Student: Which surface of the target, the protein NifX from Herbaspirillum seropedicae, does this 87-residue minibinder cover?

Here is the target: MPWRWPRPFKEKAMKVAFATQELQRVEAHFGWAKNLAVFELWPNGYSFVQTHSFDGDLKEDGDEDKLAPKIEAIKECAILYVAAIGGSGAARVVANRIHPVKVAQAEPILDILDKLQEVLKGTPAPWLRKAMQKGQERVINFEEEV

And here is the starting binder: MSLVDEIIAYLERLYREAKAEGADADVAQFLLVDITFARKYRDGGISREQLIAQLRGFVANPERLSVNPEEDGRAVEEFIRRLEALQ

Tutor: It covers a patch of strands, including target Tyr46, Phe48 and Thr51, flanked by a loop bearing Leu23 and Gln24 and a helix bearing Leu110 and Asp114. The binder's second helix makes most of the contacts. All structures and binding changes here are computed predictions, not measurements.

Student: With the starting design as the running best, what is the verdict on F30V/L32W/Q50L?

Tutor: Detrimental, by prediction. Binder Phe30 originally rests against target Phe48, binder Leu32 grazes target Gln24 and Leu110, and binder Gln50 hydrogen-bonds to the backbone of target Asn44. Losing the ring or that bond may hurt, but the mutant has no reliable placement to inspect.

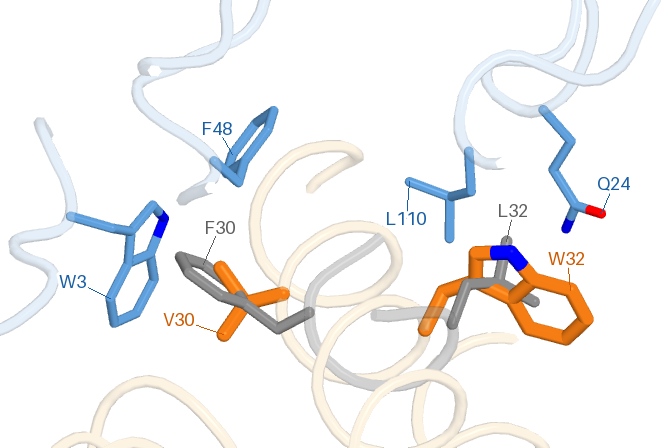
F30V and L32W, with old side chains in gray, new ones in orange, and target Trp3, Gln24, Phe48 and Leu110 in blue. Each close-up shows one of several predicted models, with close polar atoms joined by dashes; only those that persist from model to model count as bonds in the text.

Student: My colleague thinks Q29A/F37E binds more poorly than the running best. Is that true?

Tutor: Yes, the prediction agrees. Binder Gln29 hydrogen-bonds to the backbone of target Leu23, while binder Phe37 lies against target Gly45 and Tyr46. Alanine's side chain cannot make that bond, and glutamate puts charge where a ring sat. Either could matter, and the new pose is uncertain.

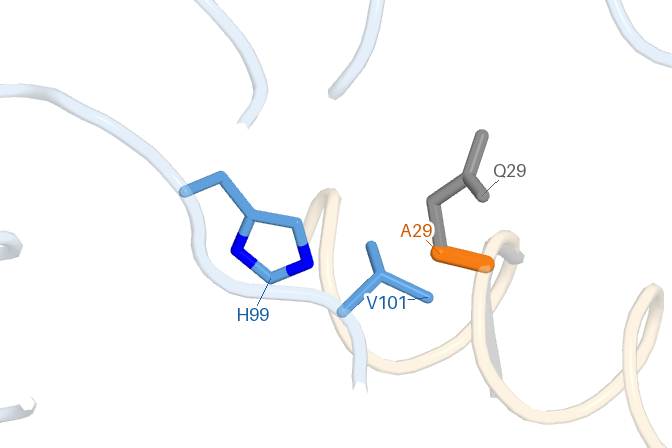
Q29A, with the old binder overlaid on the new pose, near target His99 and Val101.

Student: Sort F37A/Q54K into a bin: stronger binder, weaker binder, or no change.

Tutor: Weaker binder, as modelled. The binder again loses Phe37, while its Gln54, in the third helix, only brushes target Tyr46 to begin with. I suspect the missing ring, though neither substitution is isolated and no dependable pose emerges.

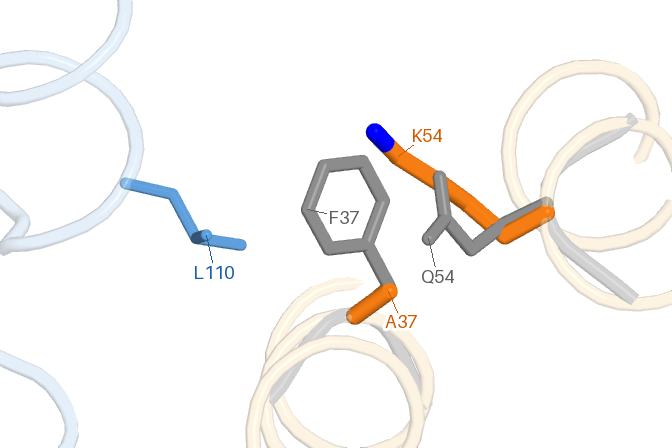
F37A and Q54K, with the old binder overlaid on the new pose, near target Leu110.

Student: Tell me if Y15T/A25G/K40T compromises binding.

Tutor: Yes, predicted binding is compromised. Binder Tyr15, in the first helix, hydrogen-bonds to target Gln24, binder Ala25 touches target Leu23, and binder Lys40 forms a salt bridge with target Asp114. Threonines are probably too short to reach those partners, and glycine can loosen a helix, but the mutant's contacts are unresolved.

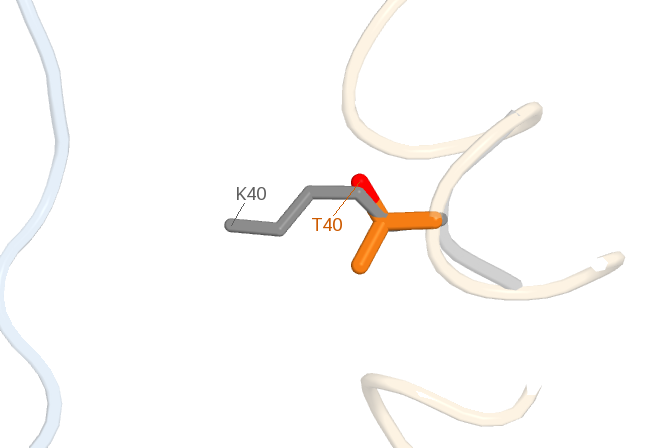
K40T, with the old binder overlaid on the new pose.

Student: What's the binding outcome of D26L/Q29D/F30M?

Tutor: A predicted reduction. All three original binder residues press against target Phe48, and Asp26 also hydrogen-bonds to target Thr51. Changing them together plausibly disrupts that cluster, although the mutant cannot be placed with confidence.

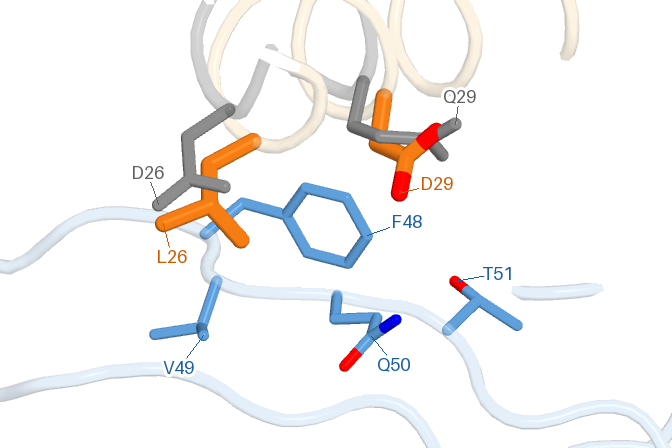
Q29D and D26L, with the old binder overlaid on the new pose, near target Phe48 through Thr51.

Student: Is the binder worse than the running best after K19N?

Tutor: Yes, it is expected to bind worse. Binder Lys19, in the first helix, only skims target Gln24, and the mutant's pose is unclear. So faint a contact doesn't explain the loss.

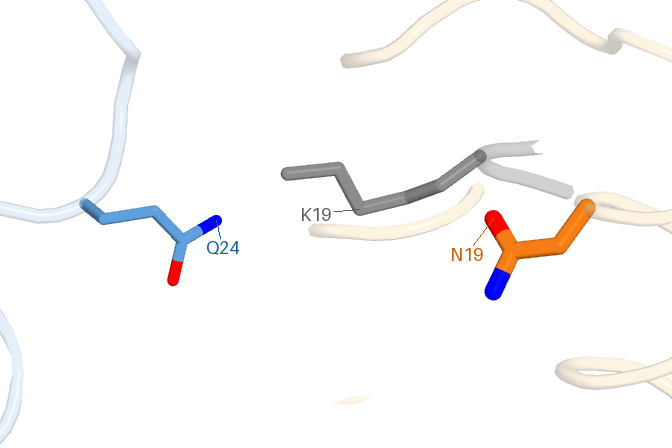
K19N beside target Gln24.

Student: Verdict on R64K?

Tutor: Detrimental in the model. Binder Arg64 sits in a loop with no steady target contact, and lysine keeps its charge. The mutant lacks a reliable pose, and the contacts offer no explanation.

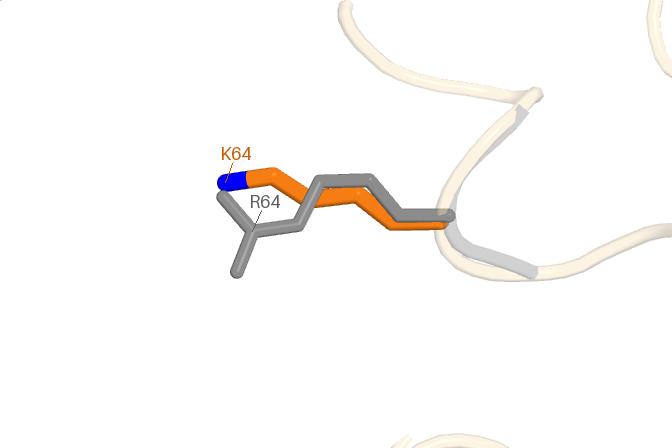
R64K, with the old binder overlaid on the new pose.

Student: Does Y15T/A25V/L32T bind more poorly, as my colleague suspects?

Tutor: Yes, according to the prediction. The binder gives up the tyrosine that reaches target Gln24, adds bulk beside target Leu23, and shortens its own Leu32. All three replacements branch at the beta carbon, which helices tend to dislike, but without a trustworthy pose that cause is a guess.

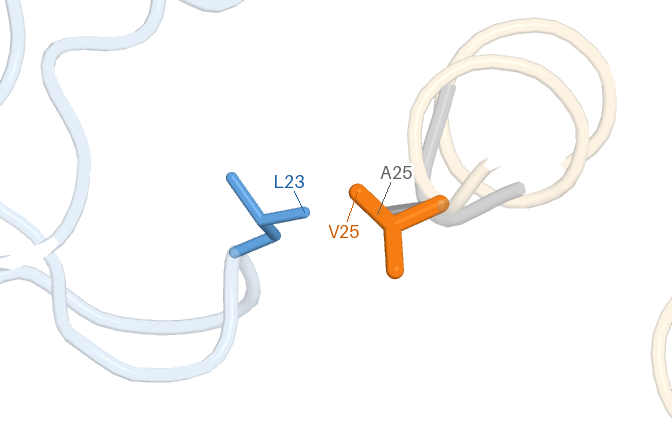
A25V beside target Leu23.

Student: Which bin for D26F/F30I: stronger, weaker or unchanged?

Tutor: Weaker, by prediction, so the starting design remains the running best. Phenylalanine cannot supply binder Asp26's hydrogen bond to target Thr51, and isoleucine removes an aromatic partner of target Phe48. Both are possible costs, though where this mutant sits is uncertain.

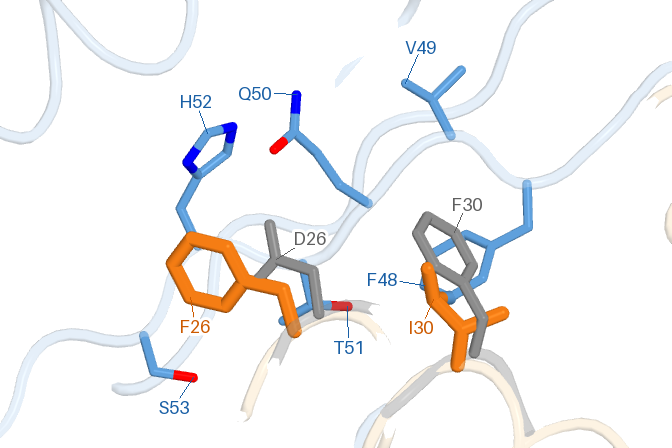
D26F and F30I, with the old binder overlaid on the new pose, near target Phe48 through Ser53.

Student: Tell me whether D26N compromises binding.

Tutor: It doesn't; it greatly strengthens predicted binding, and this mutant becomes the running best. Where the aspartate touched target Phe48 and bonded to Thr51, binder Asn26 lies against target Gln50 and Thr51 and hydrogen-bonds to the Thr51 backbone. A neutral amide can donate as well as accept hydrogen bonds and is cheaper to bury than a charge, which may suit this strand.

The pose also shifts. Binder Gln29 gains a bond to target Thr51, and binder Leu32 settles against target Leu23 and Gln24, while binder Gln50 lets go of target Asn44.

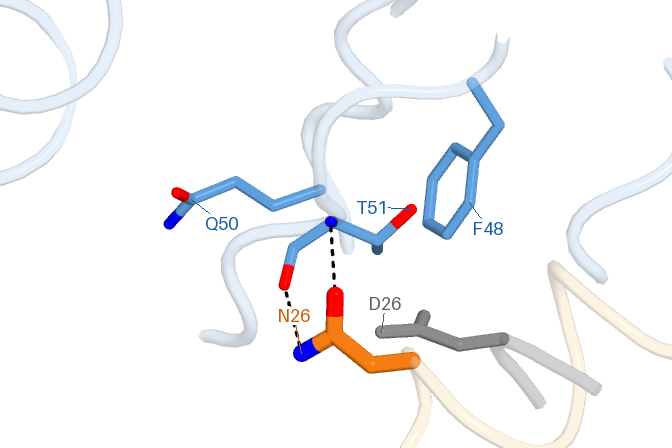
D26N with target Phe48, Gln50 and Thr51.

Student: What's the outcome of adding A25S?

Tutor: A large reduction in predicted binding. Binder Ser25 keeps alanine's contacts with target Leu23 and Thr51 and adds a hydrogen bond to target Ser53, but binder Asn26 loses its packing against Thr51. Perhaps burying a hydroxyl beside leucine costs more than the new bond repays.

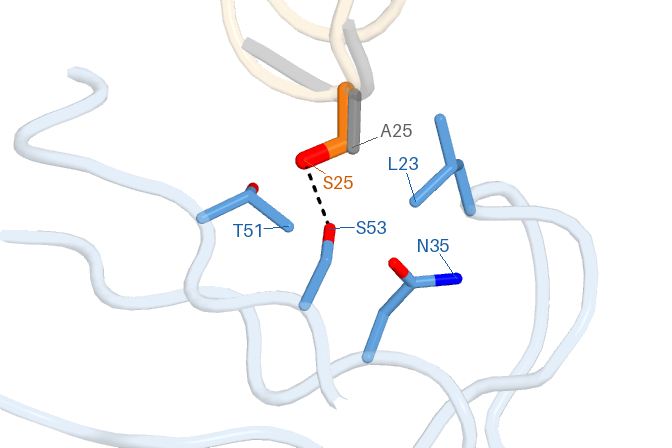
A25S with target Leu23, Asn35, Thr51 and Ser53.

Student: Is Q29M/T36H/Q54F a worse binder than the running best?

Tutor: No, it is predicted to bind about the same, and it isn't carried forward. Binder Met29 adds contact with target Phe39 but forfeits glutamine's hydrogen bonds. Binder His36 bonds to target Asp114, and binder Phe54 newly reaches target Trp3, Arg4 and Trp5. Gains and losses may cancel.

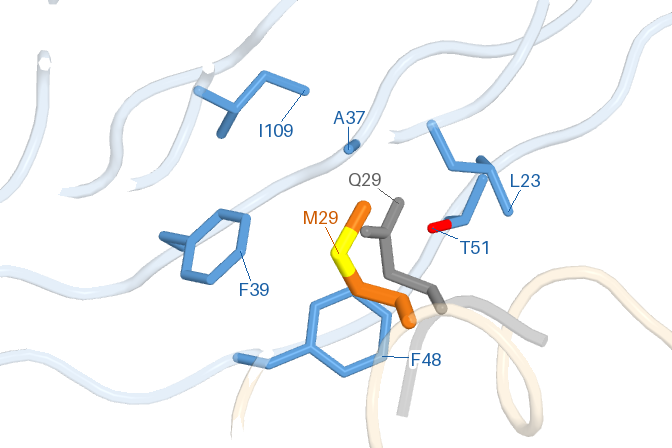
Q29M with target Leu23, Phe39, Phe48 and Thr51.

Student: Your verdict on A53R/Q54R/S66R?

Tutor: Detrimental, as computed. Binder Ala53, in the third helix, touches target Trp5, whereas none of the arginines finds a steady partner. The lost contact or the added positive charge might be responsible.

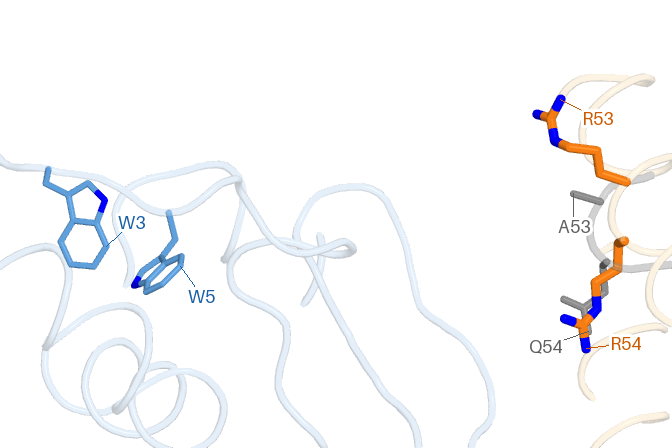
A53R and Q54R with target Trp3 and Trp5.

Student: My colleague expects F30Y/L32W to bind more poorly than the running best. Your opinion?

Tutor: No, it is predicted to bind more strongly, and it becomes the running best. Binder Tyr30 keeps a ring against target Phe48 and also reaches Trp5. Binder Trp32 retains target Gln24 but loses Leu23. Elsewhere, binder Tyr15 bonds to target Gln24, and binder Lys19 gains a salt bridge with target Glu22. The wider aromatic contact may help, but neither substitution can take sole credit.

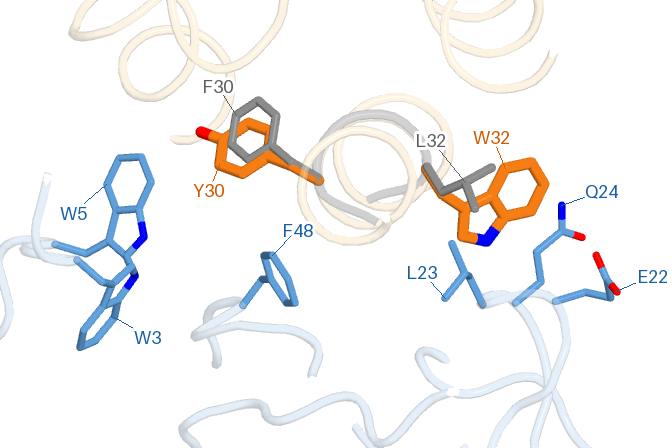
L32W and F30Y with target Trp5, Glu22, Leu23, Gln24 and Phe48.

Student: Sort G45R: stronger, weaker, or no change.

Tutor: No change is predicted, so the running best stands. This binder loop position has no lasting target contact as either glycine or arginine, and the contacts gained elsewhere bring no clear benefit.

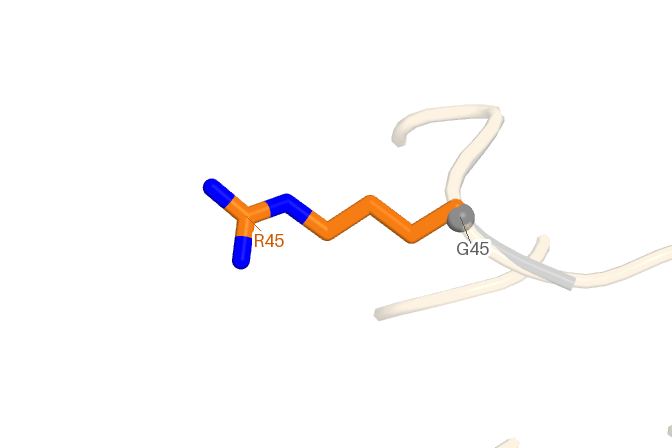
G45R, with no target residue near enough to draw.

Student: Tell me if W32L/T36H/G45R compromises binding.

Tutor: It doesn't; modelled binding is slightly stronger, making this the running best. The restored binder Leu32 touches both target Leu23 and Gln24. Binder His36 keeps threonine's contact with target Leu110 and adds a hydrogen bond to Asp114, while binder Arg45 still has no steady partner. Binder Lys40 gains a bond to target Tyr46, but binder Val33 and Phe37 slip off target Leu110. Histidine's longer reach may help, although it is never tested alone.

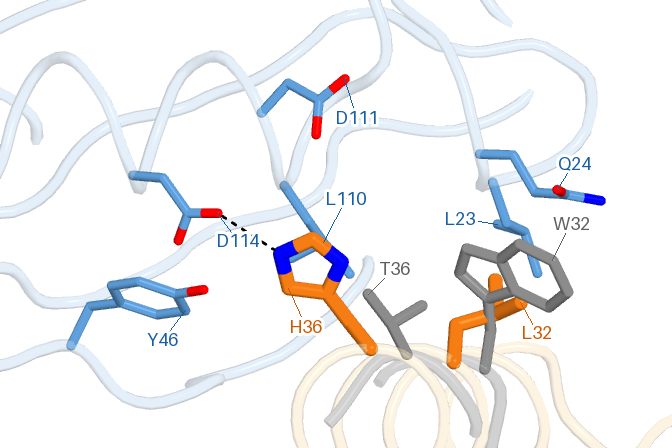
T36H and W32L with target Leu23, Gln24, Tyr46, Leu110 and Asp114.

Student: What's the binding outcome of A53L?

Tutor: No meaningful shift in the prediction, so it isn't kept. In this design, neither alanine nor leucine at binder position 53 steadily touches the target, which probably explains the indifference.

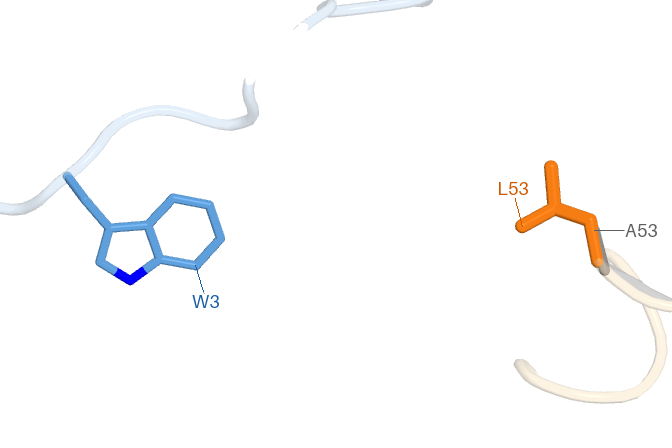
A53L with target Trp3.

Student: Which design is best overall?

Tutor: The one carrying D26N/F30Y/T36H/G45R. Its interface is confidently modelled, and it is predicted to bind far better than the start.

Its sequence is: MSLVDEIIAYLERLYREAKAEGADANVAQYLLVDIHFARKYRDGRISREQLIAQLRGFVANPERLSVNPEEDGRAVEEFIRRLEALQ

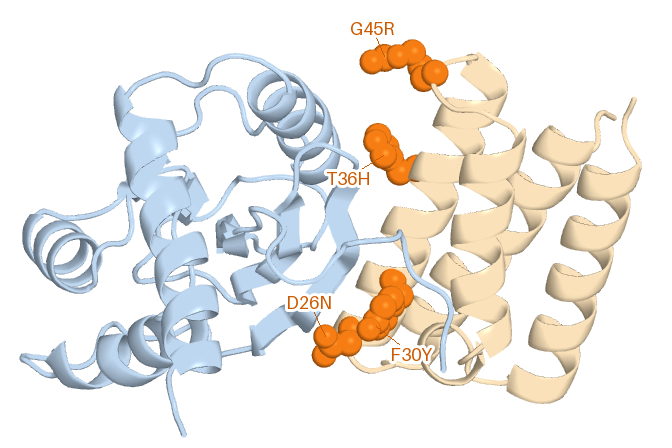
The whole final complex, with the target pale blue, the binder pale orange, and side chains that differ from the start as orange spheres.

Student: So what does this target want from a binder?

Tutor: The predictions favor a second helix that combines nonpolar packing with well-placed hydrogen bonds. The clearest preferences are asparagine over aspartate at binder position 26, facing the target Thr51 backbone, and alanine over serine at 25, against target Leu23.

The rest of that helix is judged from contacts and combined substitutions, so it is less certain. Binder Gln29 offers an amide to target Leu23 and Thr51, and rings at binder positions 30 and 37 cover target Phe48 and Tyr46. Binder Leu32 and Val33 supply nonpolar contact with target Leu23 and Phe39, while binder His36 and Lys40 pair with target Asp114. From the first helix, binder Tyr15 and Lys19 reach target Gln24 and Glu22.

The predictions also favor keeping binder Lys19 and Arg64, and avoiding combinations that strip away those rings or add several arginines with no partner on the target.